Side-chain swaps in a minibinder against Ruminococcus acylphosphatase

The target was an acylphosphatase from Ruminococcus, with the sequence: MLTKRKKVRKYIRFYGQVQAVGFRWRTMQAAQLYGATGWVRNEYDDSVSMEIQGTERQIDDVIAALDRGSYIVIERMEVKQLEPVEDENGFRVKYH

The starting design was a minibinder of 63 residues: MERRYLVTAGGRTFLVTFERDGDDPTLVVERLSDDDDDDDDDAPSAAALAMREFRLLLRRYAQ

Structure prediction before any mutation:
Amino acid sequence: MLTKRKKVRKYIRFYGQVQAVGFRWRTMQAAQLYGATGWVRNEYDDSVSMEIQGTERQIDDVIAALDRGSYIVIERMEVKQLEPVEDENGFRVKYH
Amino acid sequence: MERRYLVTAGGRTFLVTFERDGDDPTLVVERLSDDDDDDDDDAPSAAALAMREFRLLLRRYAQ
């Protein structure tokens, strides 16, 4: 592939039934499968936040995998564009 | 500045809000919860469909 799709970085906060339902592990698995990088974290207000970097397609595929997860119910997302970071590898779960 | 769009994807309706608070723009995607007619167990991901439809809208307005 001589031309790559542009990578973008997003901050996304998920609201709904998103904690204690395997959301963070599913995010890490989907990100590794589709090639997105970043991190995901539970928040004290029962939401889940993440930063995710990849092509728009990679990010969409991760979100689709999350929304199809058993017991996961995404009711609201807040999305902000961020500047991409260089040389980020992997996707991890963060803790407070 | 705030712009709102109704997006229909996979038989579901979403309210997509593009908010700008100073220099920090935010996209908010909310499923409208009153869609009781959608009992399709094989329905595509509602959140992913809403994001994809919104990106198509953004392309039209970014020109």
């Amino acid at each position: 592939m001589l031309t790559k799709r542009k990578k973008v970085r997003k901050y996304i906060r998920f609201y709904g039934q998103v904690q204690a339902v395997g959301f963070r592990w599913r995010t890490m698995q989907a990100a590794q499968l589709y090639g997105a990088t970043g991190w995901v974290r539970n928040e004290y207000d029962d939401s889940v936040s993440m930063e995710i970097q990849g092509t728009e397609r990679q990010i969409d595929d991760v979100i689709a995998a999350l929304d199809r997860g058993s017991y996961i119910v995404i009711e609201r997302m807040e999305v902000k564009q961020l500047e991409p970071v260089e040389d980020e590898n992997g996707f991890r779960v963060k803790y407070h | 500045m705030e712009r709102r769009y109704l997006v229909t994807a996979g038989g579901r309706t979403f309210l997509v809000t593009f908010e700008r608070d100073g220099d920090d723009p935010t996209l908010v995607v909310e499923r409208l919860s009153d869609d009781d007619d959608d009992d399709d167990d094989d329905a595509p991901s509602a959140a992913a469909l809403a994001m994809r439809e919104f990106r198509l809208l953004l392309r039209r307005y970014a020109q």

The site on the target comprised a strand running from I74 to Q81, the strand residue K10, and the helical residues E56, I59, D60, I63 and D67. It thus mixed hydrophobic side chains, including I63, I74, M77 and V79, with charged ones. All structures and binding effects described here were predicted, and none was measured. Each variant was made from the running best, initially the starting design, and its swaps were carried forward only where stated.

The first variant carried M51I in the binder's helix. The starting design had no reliable placement on the target, so M51 had no assignable contacts. Predicted binding was about the same, and the placement stayed uncertain.

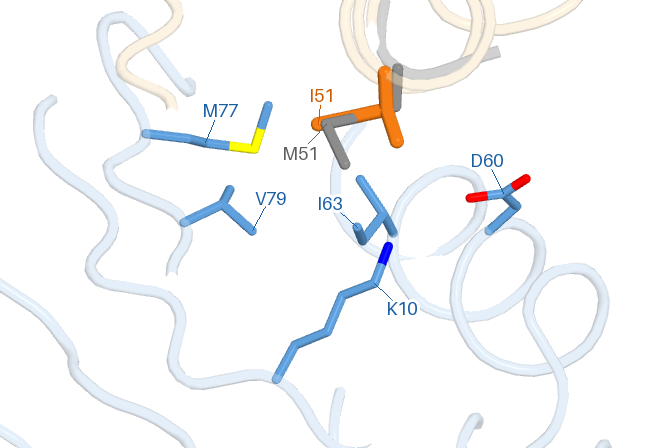
M51I near target K10, D60, I63, M77 and V79, with the old side chain gray, the new one orange and target residues blue. In every panel, a dashed line is a polar contact in that particular model; some don't hold up in repeat predictions, and the text doesn't count them.

R4E and P25A altered the binder's first and third strands, where neither original residue had a known partner. The pair left predicted binding essentially unchanged. Reversing a charge and removing a proline did not settle the binder on the target.

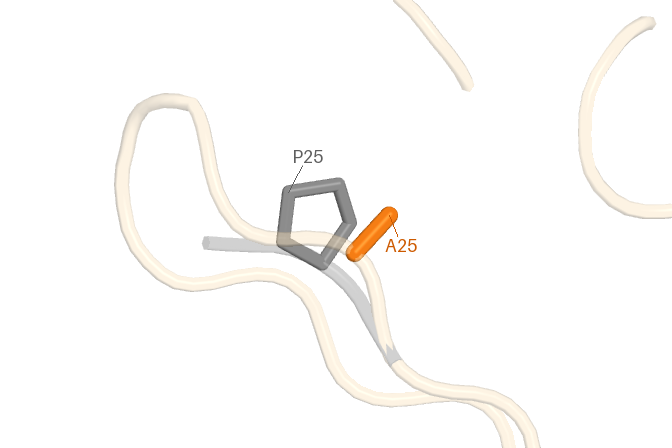
P25A, with no target residue close enough to be drawn.

P44G replaced a binder loop proline, also without defined contacts, with flexible glycine. It made little difference to predicted binding, and no dependable arrangement emerged.

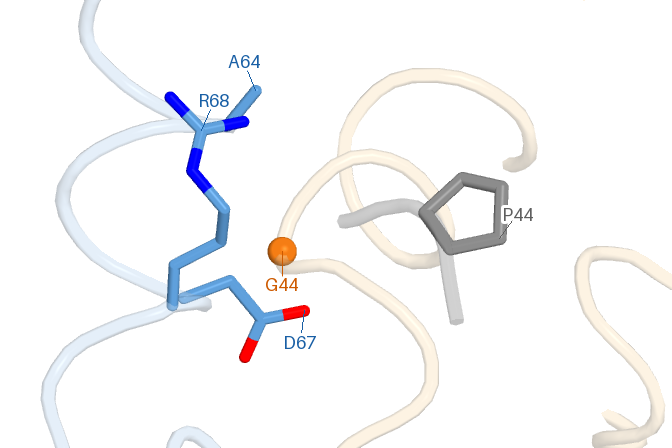
P44G near target A64, D67 and R68, with the old binder laid onto the new pose.

T26Q in the binder's third strand was combined with R55E in its helix, again with no established contacts beforehand. Together they were predicted to impair binding. Since neither design could be placed reliably, contacts offered no explanation.

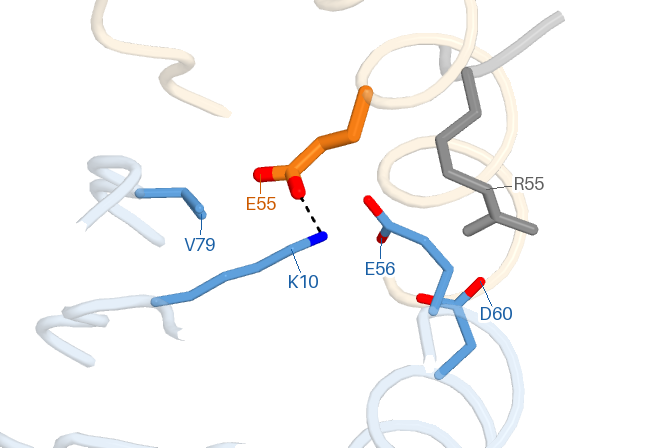
R55E near target K10, E56, D60 and V79.

The next variant joined P25L in the binder's third strand to A43E in a loop, where the original partners were likewise unknown. Predicted binding held about level, and the binder's position remained unresolved.

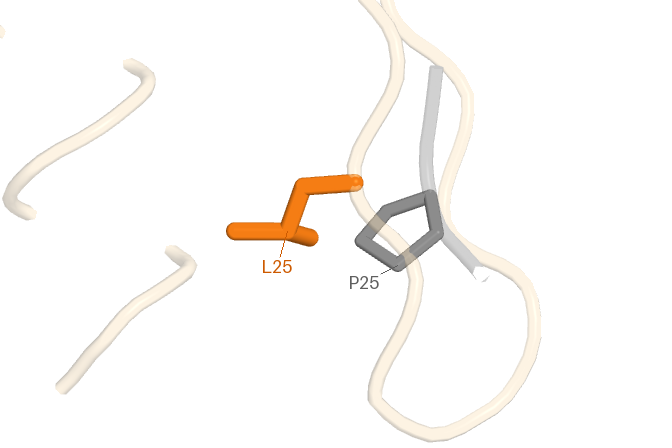
P25L, with no target residue within drawing distance.

F18Y added a hydroxyl in the binder's second strand, while R55P put proline into its helix; neither old residue had assignable contacts. This variant was predicted to improve binding greatly and became the running best, carrying both swaps forward. Y18 made no consistent target contact and P55 only grazed target E56, so the benefit may have come indirectly, through the binder's shape. Neither swap could be credited alone.

The binder now had a defined position. Its third strand paired with the target strand, with backbone hydrogen bonds from binder L27, V29 and R31 to target V79, M77 and E75, respectively. Its helix packed alongside, and its loop residue S45 formed a hydrogen bond with target D67.

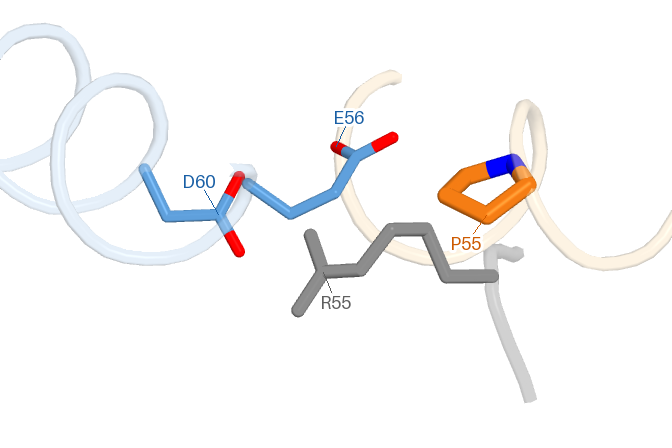
R55P near target E56 and D60.

V29I and M51R changed both elements. Binder V29 had paired with target M77, and M51 had rested against target D60, I63 and M77. The swaps were predicted to impair binding severely. I29 kept the backbone bond, but R51 merely brushed target D67 and R68. The binder shifted, losing its S45 hydrogen bond and bringing its E53 near the like-charged target D67. Arginine was plausibly a poor match for a partly hydrophobic patch, although its effect was not isolated.

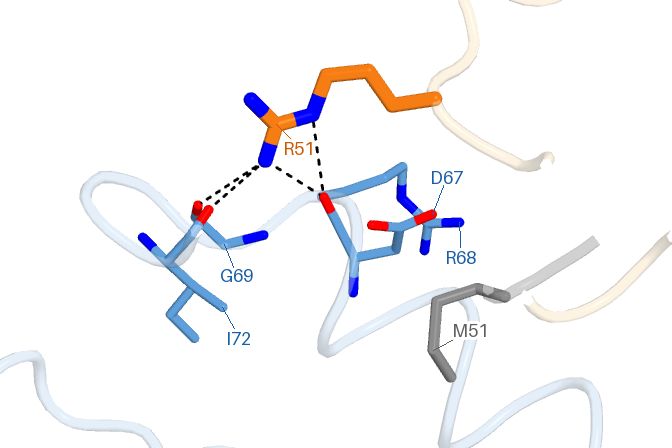
M51R near target D67, R68, G69 and I72, with the old binder laid onto the new pose.

E30L was paired with A47I. Binder E30 had formed a salt bridge with target R76, and A47 had lain against target I74 and M77. A large loss of binding was predicted, and the binder could no longer be placed with confidence. Losing the charge pair, crowding the helix face, or both may have been responsible.

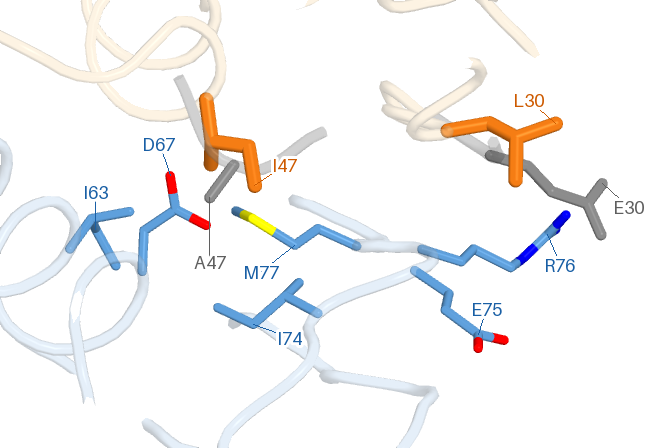
A47I and E30L with target I63, D67, I74, E75, R76 and M77.

V28I and A48I enlarged two binder residues, the first lying against target R76 and E78 and the second just reaching target D67. Predicted binding was strongly impaired. I28 kept the same partners and I48 met target A64, while binder A50 lost target M77. Other contacts appeared, including a salt bridge from binder D24 to target K80, so the contacts did not readily explain the decline.

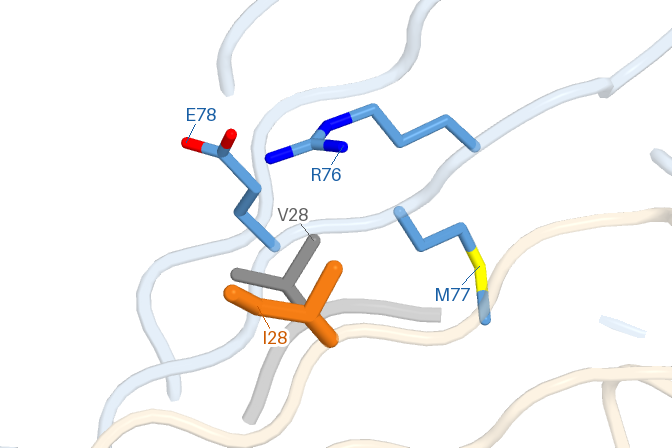
V28I beside target R76, M77 and E78.

L27K came with A48L. Binder L27 had shared a backbone hydrogen bond with target V79, while A48 had skimmed target D67. The combination was predicted to impair binding greatly, and no reliable placement remained. Both variants that enlarged position 48 had therefore fared badly, hinting at limited room, but each contained a second swap.

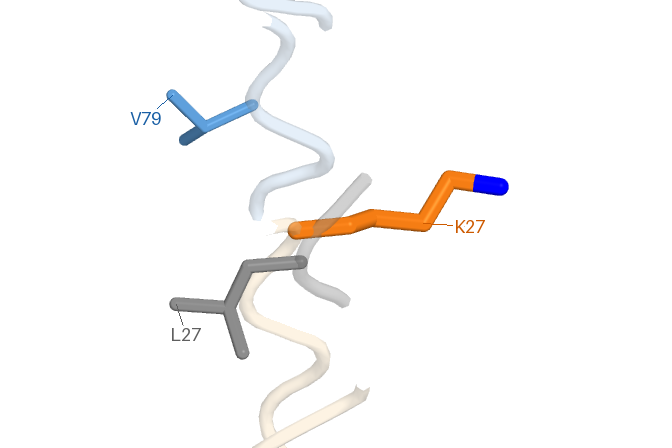
L27K beside target V79.

T26S removed a methyl group from a binder residue that leaned on target K80. Binding was predicted to stay about the same. S26 kept that contact, suggesting that the methyl was dispensable, although binder A47 lost touch with target M77.

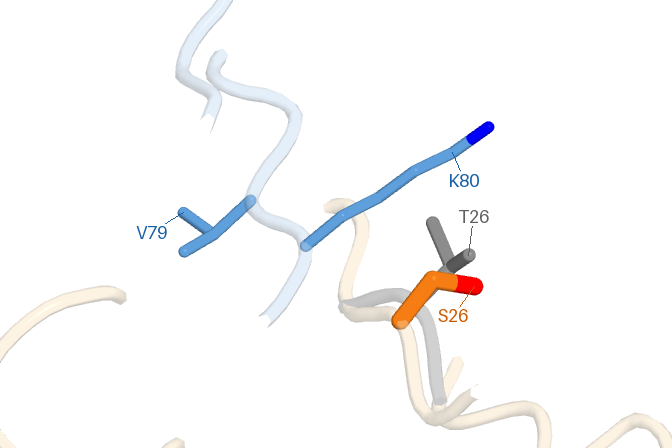
T26S beside target V79 and K80.

T26S was then combined with F54N. Binder T26 had touched target K80, and the F54 ring had covered target V79, K80 and Q81. Predicted binding fell sharply, and the binder's position became uncertain. Because T26S alone was tolerated, F54N was the likely cause: a small polar amide would poorly replace the ring's broad packing surface.

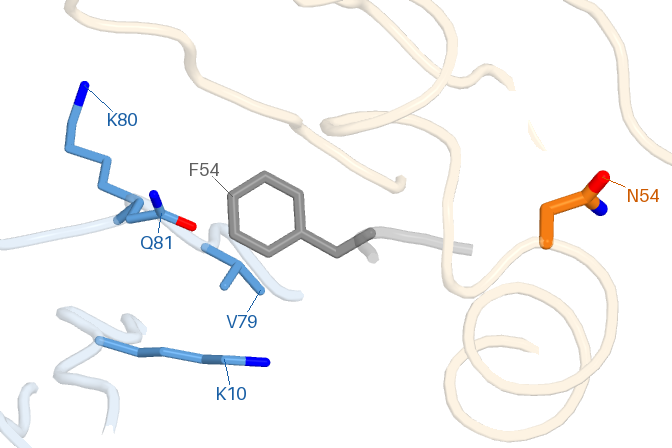
F54N near target K10, V79, K80 and Q81, with the variant laid onto the earlier design's pose.

A46S and F54W both altered the binder's helix, where A46 had touched target E75 and F54 had spanned target V79 to Q81. These swaps were predicted to impair binding severely. S46 had no steady partner, and the binder shifted so that W54 lay on target I74, E75 and M77. Binder S45 lost its hydrogen bond, and A47 and A50 left target M77. Added polarity at one position and bulk at the other may have unseated the helix.

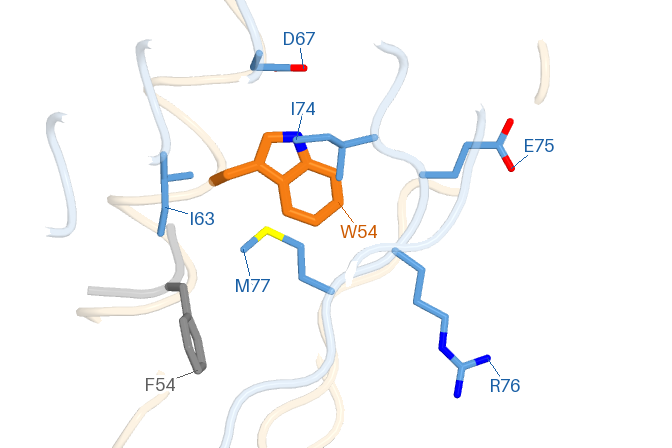
F54W near target I63, D67 and I74 to M77, with the old binder laid onto the new pose.

A50T changed a binder helix alanine that sat against target M77. On its own it greatly impaired predicted binding, leaving no trustworthy placement. Threonine is larger, polar and less favorable in helices, and it probably did not fit this close approach.

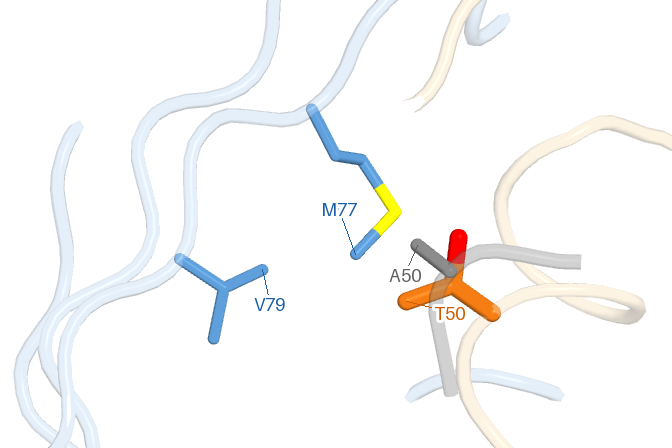
A50T near target M77 and V79.

R31S shortened the binder residue whose backbone bonded to target E75. The prediction was for much weaker binding. S31 retained the bond, while binder M51 lost contact with target M77. Arginine may have offered general attraction to the acidic E75, but the contacts alone did not account for so large an effect.

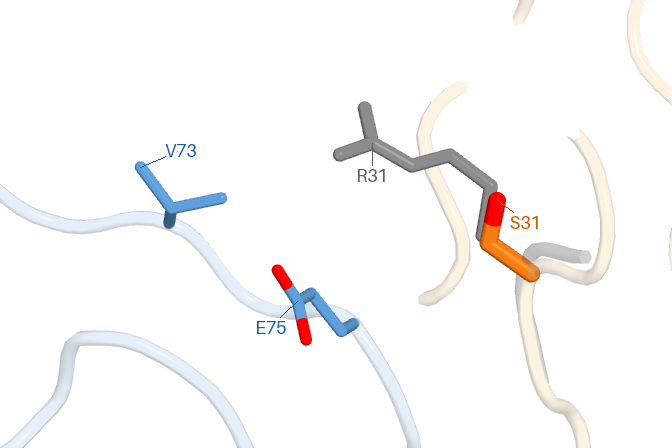
R31S beside target V73 and E75.

A46V enlarged the binder alanine that had touched only target E75. It was predicted to improve binding, and this variant became the running best. V46 reached target I74, E75, R76 and M77, although binder A47 and M51 both gave up contact with M77. The broader nonpolar packing along the target strand apparently outweighed those losses.

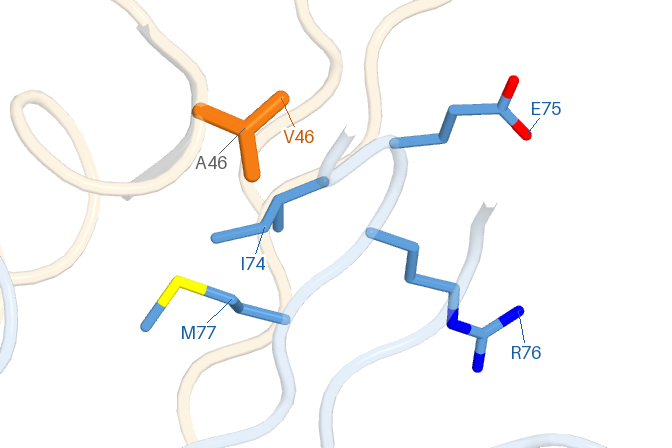
A46V against target I74, E75, R76 and M77.

With V46 in place, A47P was combined with F54W. Binder A47 now rested on target D67, and F54 still covered target V79, K80 and Q81. Predicted binding barely changed. P47 touched target D67, I74 and M77, while W54 met target K10, V79 and Q81. Binder P25 gained a backbone bond to target Q81, and E30 a salt bridge to target R76, without evident net benefit.

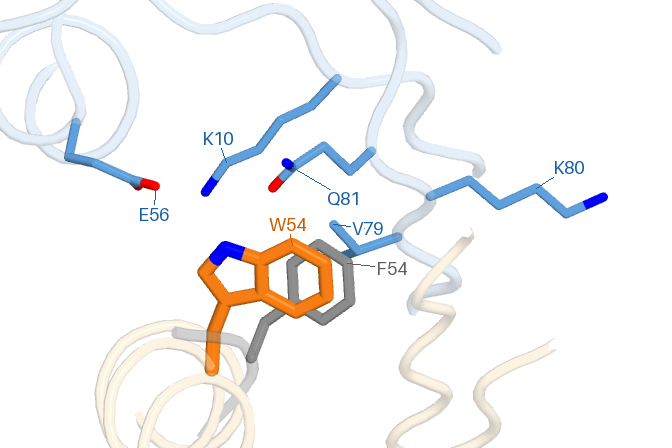
F54W, in the variant with A47P, near target K10, E56, V79, K80 and Q81.

F54W was also made alone, enlarging the ring that lay on target V79, K80 and Q81. This swap was predicted to impair binding. W54 kept those partners, reached target K10 and formed a hydrogen bond with target E56, and the E30 salt bridge again appeared. These added contacts did not explain the loss, though the comparison suggested that A47P had offset a cost of tryptophan.

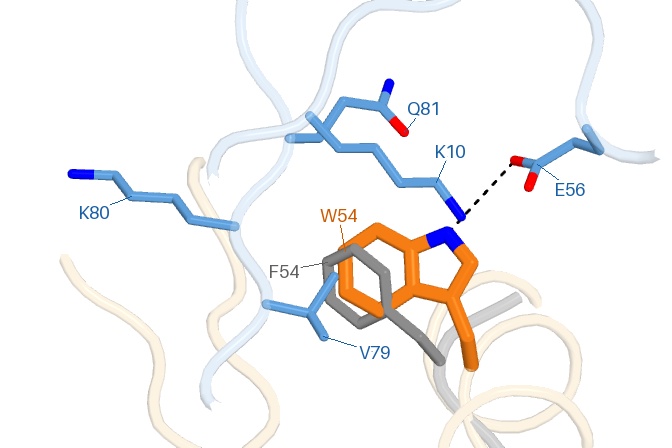
F54W alone, near target K10, E56, V79, K80 and Q81.

A47I, as a single swap, replaced the binder alanine resting on target D67. A large impairment of binding was predicted. I47 reached target I63, D67, I74 and M77, and new polar contacts formed elsewhere, but binder V46 lost target I74, E75 and R76. Bulky isoleucine seemed to lever its neighbor off the strand, as the more compact proline had not.

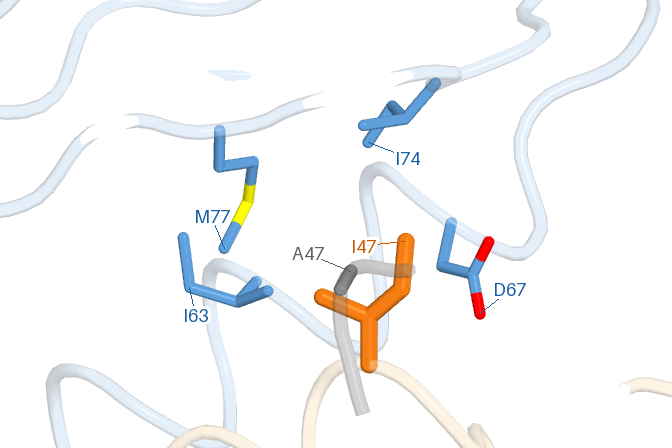
A47I near target I63, D67, I74 and M77.

The best design overall carried F18Y, A46V and R55P, had a confidently modelled interface, and was predicted to bind far better than the start. Its sequence was: MERRYLVTAGGRTFLVTYERDGDDPTLVVERLSDDDDDDDDDAPSVAALAMREFPLLLRRYAQ

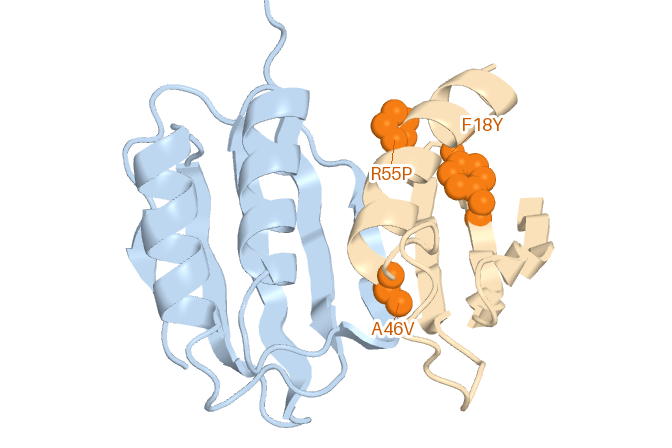
The final complex, with the target pale blue, the binder pale orange and side chains differing from the start as orange spheres.

For this target, the predictions favored a binder strand paired through the backbones of L27, V29 and R31 with target V79, M77 and E75. Along that strand, binder V28 and E30 lay against target R76, threonine or serine served at position 26, and arginine was much preferred to serine at 31. Binder S45 added a hydrogen bond to target D67, while Y18 and P55 helped as a pair despite scarcely contacting the target.

On the binder's helix, the predictions favored closely fitted nonpolar side chains: valine at 46 against target I74 to M77, a compact residue at 47, alanine at 50 against target M77, and phenylalanine at 54 over target V79 to Q81. Methionine at 51 against target I63 was supported less directly. They disfavored isoleucine at 47, threonine at 50, and asparagine or tryptophan at 54, and, on evidence from paired swaps only, bulk at 48 and arginine at 51.